Client: What is the target, and where does the binder sit?

Consultant: It is a glutamate ligase domain-containing protein from Blattabacterium cuenoti, possibly a single domain. The site is an exposed strand and a neighbouring hydrophobic patch.

Client: Here is the target: MKDIKKAVEEYVPNNYRSQILIKNNKKIIIDCYNANPTSMIKALIFFNNIKGNKMVILGDMLELGSFSKKEHKKIIFFLEKSYIHMVFLIGSIFFNIDMKTSCKIKKFITKKKFIEWIKKNPIKKIDLILIKGSRKNALENLIYFL

And the starting minibinder: MEEERKEFRKQLFEALKLLAEFFGNPELAKEIKKQFKKKFDKGDNEIKIRIKDGDKTHNVKISVEYKSEDEIKIVLDVFSN

Structure prediction before any mutation:
């Protein structure tokens, strides 16, 4: 029992982590702690109101059960009406949403497929980038391809 | 140059405000503004802030890593109890 008490006292997990990388006159916001409907829409509303040429990269919202399709459609609908210039949706849930989208929204079933695409299509004229997903989406390393 | 240093500090302050706003606690934004000139003008690369939110206490660590002349990483960590 002493090992359990000691582990609890030494293990104080973060309740939240976020990062900003300032690189080549771009700001990249890395908000990869969680990706539930509430946190996603709150972040997107705030991001939408920031001035400048904006891009988002979003991962699937997991563990939504029967609400998953509805909640993902809501996010896509918001993004279509937003001032966000480029949208990349990564994951099988977003990829399989049957919804007409404008050319500013691109879907990729996997992170690997997105990386292959971005290498052939370097991003230009973007000031601010939001990367948002859950810890399971593991989108943090995308910064190396931006 | 003086102009480049002013622009750099402006970019840093704006990034710190963005992190505070994404966290969503108004008191954090106030504390960052209060401490920014005091800490980062002296060359410190870390701020530790304690915020009371009702019965909760948020222990916030903001750290800045100057990776190169044109690359800065800013991390906000929150530990609540």
């Amino acid at each position: 029992m002493k090992d359990i008490k000691k582990a609890v006292e030494e293990y104080v997990p973060n309740n939240y982590r976020s990062q900003i990388l300032i690189k080549n006159n771009k700001k990249i916001i890395i908000d990869c702690y969680n990706a539930n409907p509430t946190s996603m829409i709150k972040a997107l509303i705030f991001f939408n109101n920031i001035k400048g040429n904006k891009m988002v990269i979003l991962g699937d919202m997991l563990e939504l059960g029967s609400f998953s399709k509805k909640e993902h459609k809501k996010i896509i609908f918001f993004l279509e009406k937003s001032y966000i210039h480029m949208v990349f949706l990564i994951g099988s849930i977003f990829f399989n949403i049957d919804m007409k989208t404008s050319c500013k929204i691109k879907k990729f079933i996997t992170k690997k497929k997105f990386i292959e695409w971005i290498k052939k299509n370097p991003i230009k004229k973007i000031d601010l980038i939001l990367i948002k997903g859950s810890r399971k989406n593991a989108l943090e390393n995308l910064i190396y391809f931006l | 140059m003086e102009e480049e240093r002013k622009e750099f500090r402006k970019q840093l302050f704006e990034a710190l405000k963005l992190l505070a706003e994404f966290f969503g606690n108004p008191e954090l934004a106030k504390e960052i503004k209060k401490q920014f000139k005091k800490k980062f003008d002296k060359g410190d690369n870390e701020i530790k802030i304690r915020i009371k939110d009702g019965d909760k206490t948020h222990n916030v660590k903001i750290s800045v890593e100057y990776k190169s002349e044109d690359e800065i990483k800013i991390v906000l960590d929150v530990f609540s109890n």

Consultant: The binder's third strand pairs with the target's backbone from N15 to I22, while its first helix covers target I20, F46 and I50. All structures and outcomes here are computed, not measured.

Client: What does D70N do?

Consultant: Binder D70, in a loop, only grazes target I22, K23 and N24. The mutant ranks about level, so the start remains the baseline. N70 hydrogen-bonds to target N24, apparently to little benefit.

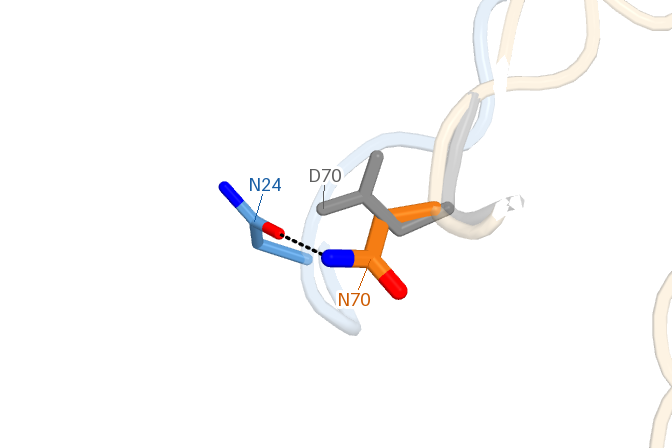
D70N beside target N24, with the old side chain gray, the new one orange and the target blue. Dashes in these pictures mark polar contacts in a single prediction; the text counts only contacts that most of the models share.

Client: And F23L/D70Q/I74N/L76S?

Consultant: Beyond the loop, helix residue F23 and strand residue L76 rest on target Y16, while I74 and L76 pair with the backbone of target I20 and S18. This ranks far lower. No reliable pose emerges; lost hydrophobic support may be responsible, but no single change can be blamed.

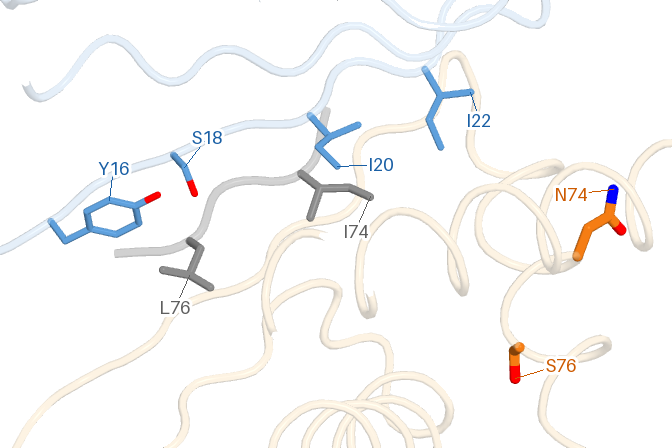
L76S and I74N laid onto the baseline pose, with target Y16, S18, I20 and I22.

Client: How does D70H/D77Y fare?

Consultant: The loop change accompanies one at strand residue D77, which hydrogen-bonds to target N14 and forms a salt bridge with R17. The pair ranks lower. H70 stays peripheral and Y77 lies against target R17, so losing those polar bonds is a plausible cost.

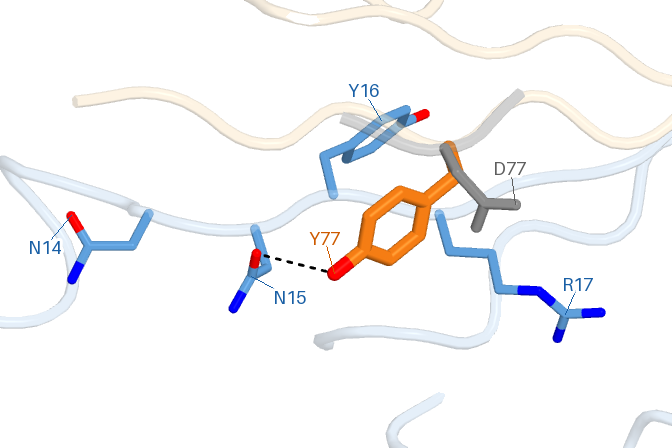
D77Y with target N14 through R17.

Client: What about L18F/F22R/D70Y/E71D?

Consultant: In the helix, L18 touches target I20, F46 and I50, and F22 touches target I29, A43, F46 and L130. Next to the loop, E71 meets target L21 and K23. The mutant ranks lower. F18 and D71 make scant contact, though Y70 bonds to target N24. R22 forms a salt bridge with target D31 but approaches K132, so repulsion and poorer packing may both contribute.

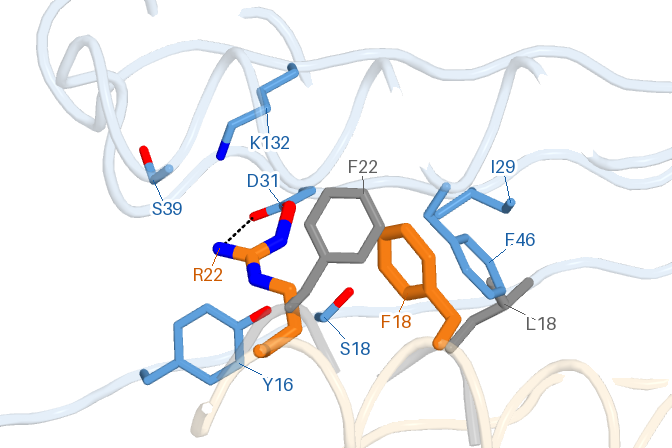
F22R and L18F near target D31, F46 and K132, with the old binder laid onto the new pose.

Client: What happens with I72S/L76Y?

Consultant: Both strand residues pair with the target's backbone, with I72 leaning on target I22 and L76 on Y16. The ranking is far lower, with no dependable pose. Serine may remove packing, or tyrosine may crowd its neighbours.

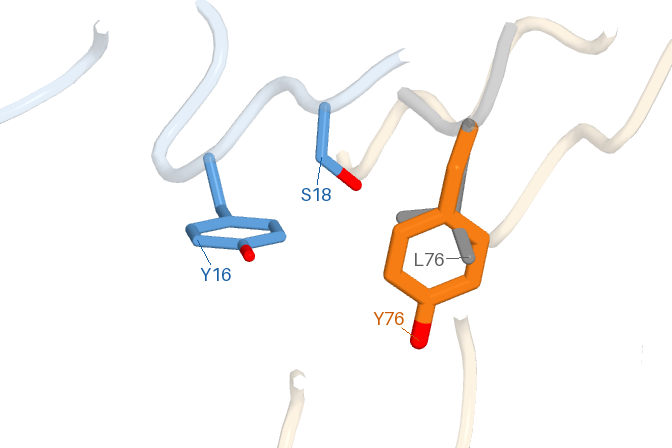
L76Y laid onto the baseline pose, beside target Y16 and S18.

Client: And L18M/E71Y/L76D/F79Y?

Consultant: Binder L18 covers the hydrophobic patch, E71 meets target L21 and K23, L76 meets Y16, and F79 meets P13 and N14. This mutant ranks far lower and cannot be placed with confidence. A charge at position 76 is one suspect among the four changes.

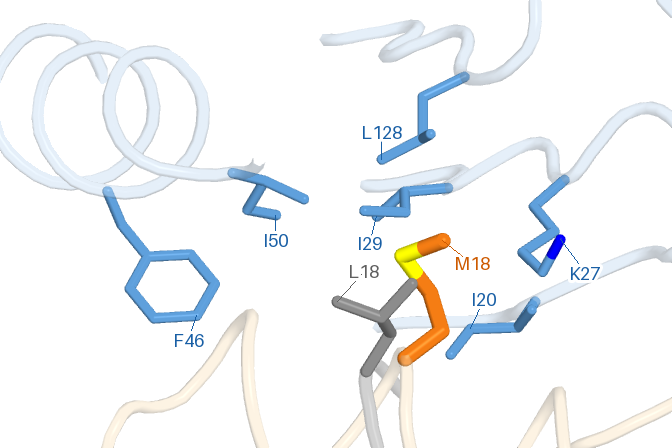
L18M among target I20, F46 and I50.

Client: How about E21Q/L76M?

Consultant: Helix residue E21 lies against target F46, and L76 against Y16. The pair ranks higher and becomes the baseline. Q21 and M76 keep the same partners, so contacts don't explain the gain. Removing a charge or adding a more flexible hydrophobic chain might help.

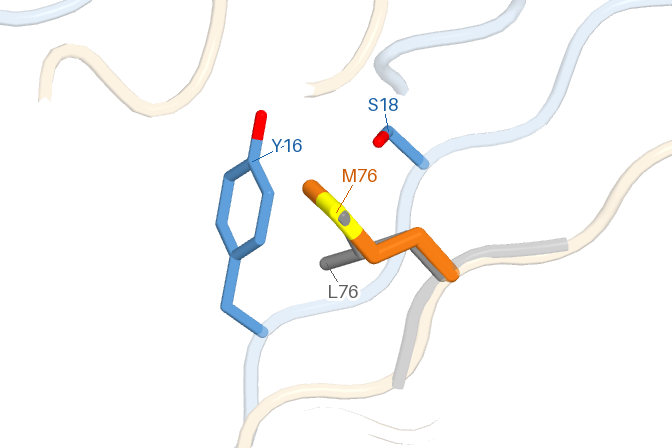
L76M beside target Y16 and S18.

Client: What does A15Q/V78Q do?

Consultant: Helix residue A15 sits against target I20 and I22; strand residue V78 touches target Y16 and pairs with its backbone. The result ranks far lower. Q15 meets target I22 and K27, Q78 keeps only the backbone bond, and binder L18 and L19 lose packing. Extra bulk at 15 may displace the helix.

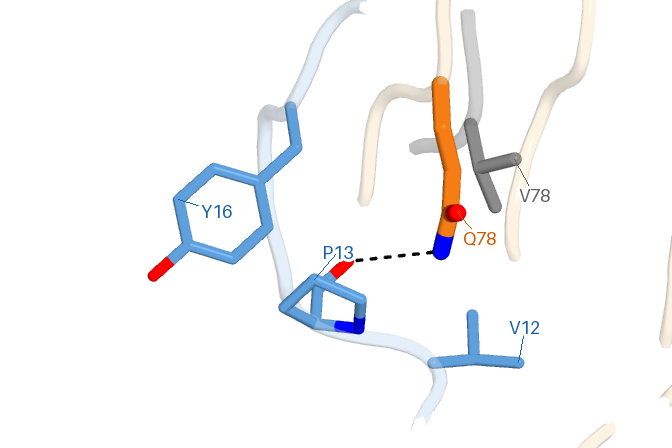
V78Q with target V12, P13 and Y16.

Client: And V78I alone?

Consultant: This enlarges the valine resting on target Y16, and it ranks lower. I78 keeps both kinds of contact, and binder D70 gains a backbone bond to target N24. The contacts offer no explanation, though valine may simply fit better.

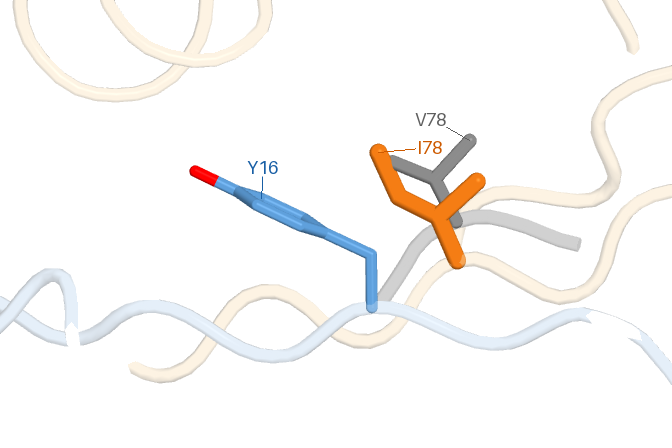
V78I against target Y16.

Client: What about D70Q by itself?

Consultant: D70 skims target I22, K23 and N24. The ranking is essentially unchanged. Q70 bonds to target N24 through the backbone, again with no evident reward.

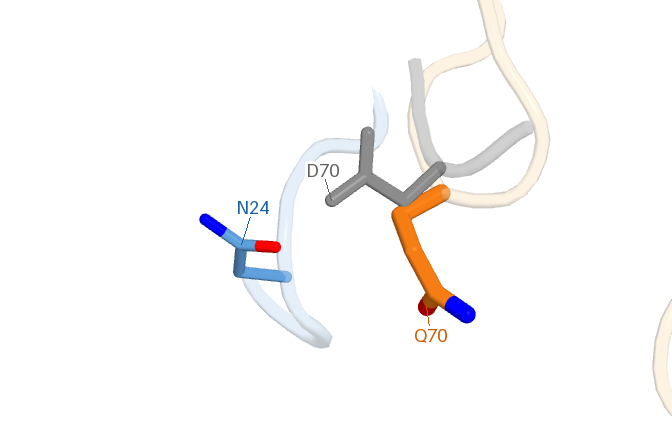
D70Q beside target N24.

Client: And D70S?

Consultant: This shortens the same lightly engaged loop residue. It roughly ties with the baseline, so D70 stays. Serine brushes the same target residues, suggesting a tolerant position.

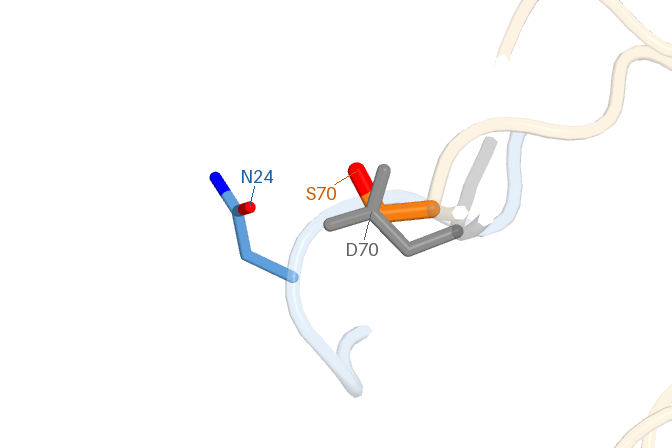
D70S beside target N24.

Client: How does F22Q fare?

Consultant: In the baseline, binder F22 nestles among target I29, A43, F46, F47 and L130. The mutant ranks higher and is carried forward. Q22 hydrogen-bonds to target S18 and still touches F46, although binder L18 and L19 each give up some packing. The pocket's polar rim probably suits a neutral amide, which also avoids arginine's charge near target K132.

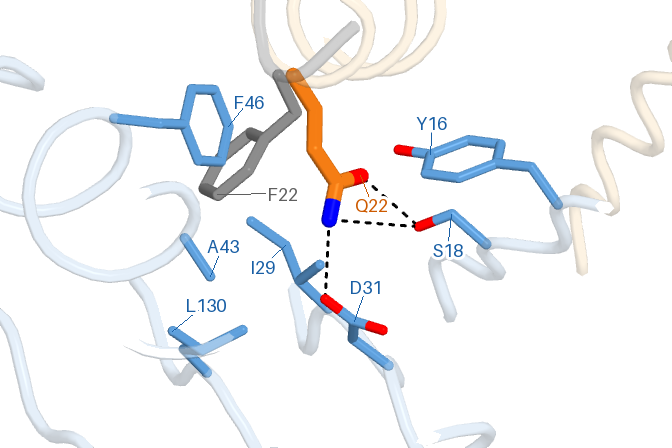
F22Q among target S18, I29, D31, F46 and L130.

Client: What happens with K73R/D77Q?

Consultant: On the strand, K73 hardly reaches target Q19, I20 and L21, while D77 has its salt bridge to target R17. The pair ranks about the same and is not kept. R73 hydrogen-bonds to target Q19 and Q77 rests on R17. Either the salt bridge is dispensable or the new contacts compensate.

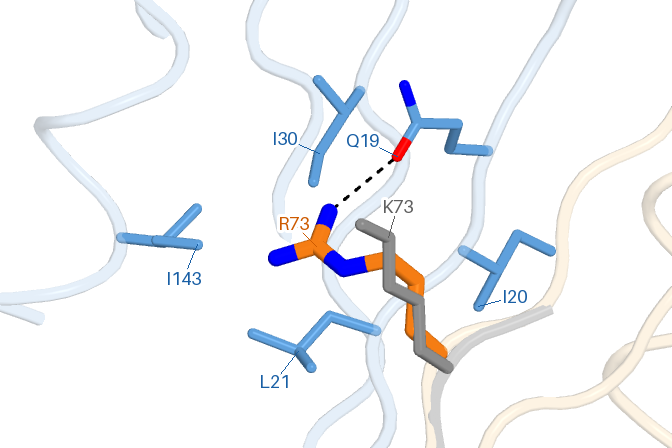
K73R with target Q19, I20 and L21.

Client: And V75L/N81M?

Consultant: Strand residue V75 touches target R17 and Q19; the terminal N81 has no lasting contact. The ranking holds about steady, and so the baseline stands. L75 keeps only target R17, binder K73 picks up Q19, and M81 stays free, perhaps an even trade.

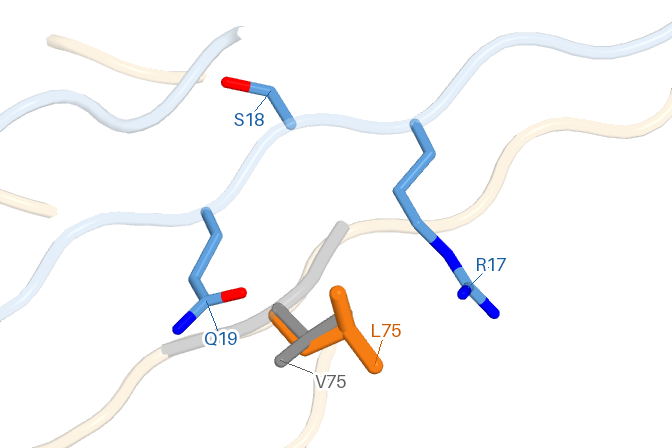
V75L with target R17, S18 and Q19.

Client: What about A15S/L19Y?

Consultant: These helix residues face the target's strand, A15 at I20 and I22, L19 at S18 and I20. Together the changes rank far lower. S15 retains target I20, and Y19 hydrogen-bonds to the backbone of target S18 and I20. However, binder Q11 loses its bond to target K27, and F79 its contact with N15. The larger ring may shift the binder, though serine could contribute.

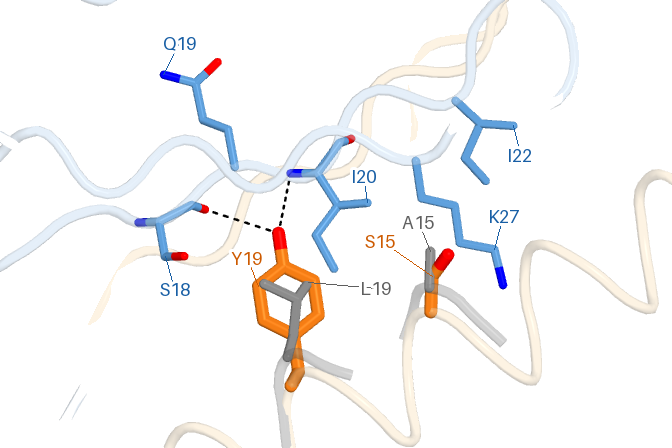
L19Y and A15S with target S18, I20, I22 and K27.

Client: And E4K/F8N/K30R/K73L?

Consultant: E4 and F8 in the first helix and K30 in the second have no stable target contact, and K73 only brushes target Q19 to L21. This mutant ranks higher and becomes the baseline. L73 settles on target L21, binder I74 gains packing on I20, and the other new residues stay off the interface. Better hydrophobic contact is a likely reason, but K73L is never tried alone.

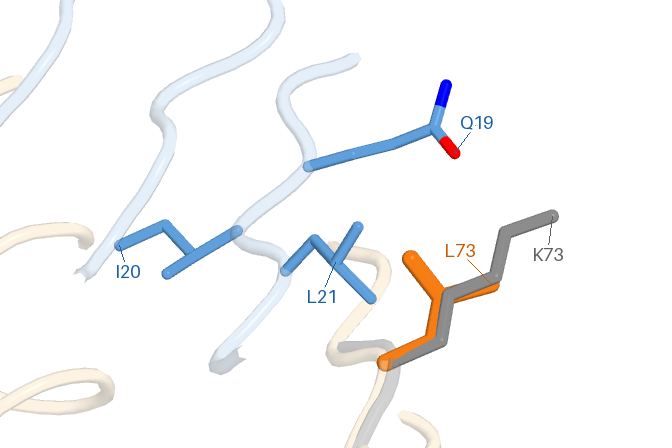
K73L with target Q19, I20 and L21.

Client: Which design is best overall?

Consultant: The one carrying E4K/F8N/E21Q/F22Q/K30R/K73L/L76M, which ranks far higher than the start and has a confidently predicted interface. Its sequence is: MEEKRKENRKQLFEALKLLAQQFGNPELAREIKKQFKKKFDKGDNEIKIRIKDGDKTHNVKISVEYKSEDEILIVMDVFSN

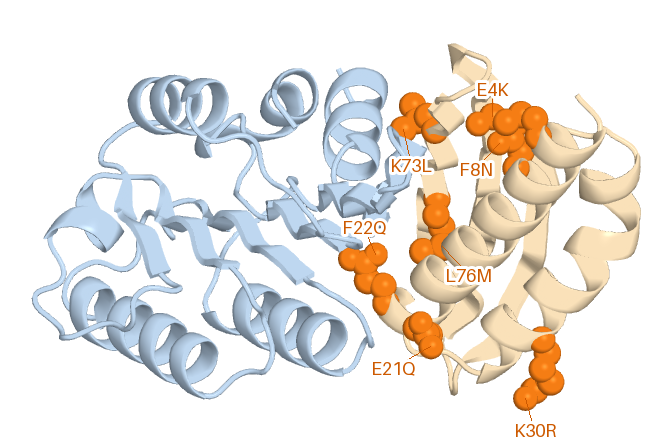
The final complex, with the target pale blue, the binder pale orange and the changed side chains as orange spheres.

Client: So what does this target want from a binder?

Consultant: The predictions favor a strand paired through binder positions 72, 74, 76 and 78, with hydrophobic side chains: isoleucines against target I22 and I20, then methionine and valine against Y16. Leucine at 73 appears to suit target L21, and aspartate at 77 complements target R17.

On the helix, they favor a small A15, with L18 and L19 over target I20 and neutral glutamines at 21 and 22 by target F46. Binder Q22 has the clearest support, and in the final model it hydrogen-bonds to target S18 and D31.

They disfavor isoleucine at 78 and, on evidence from combined changes only, polar replacements at the pairing positions, tyrosine at 77, arginine at 22, and larger or more polar residues at 15, 18 and 19. Extra hydrogen bonds from loop position 70 bring no clear predicted gain.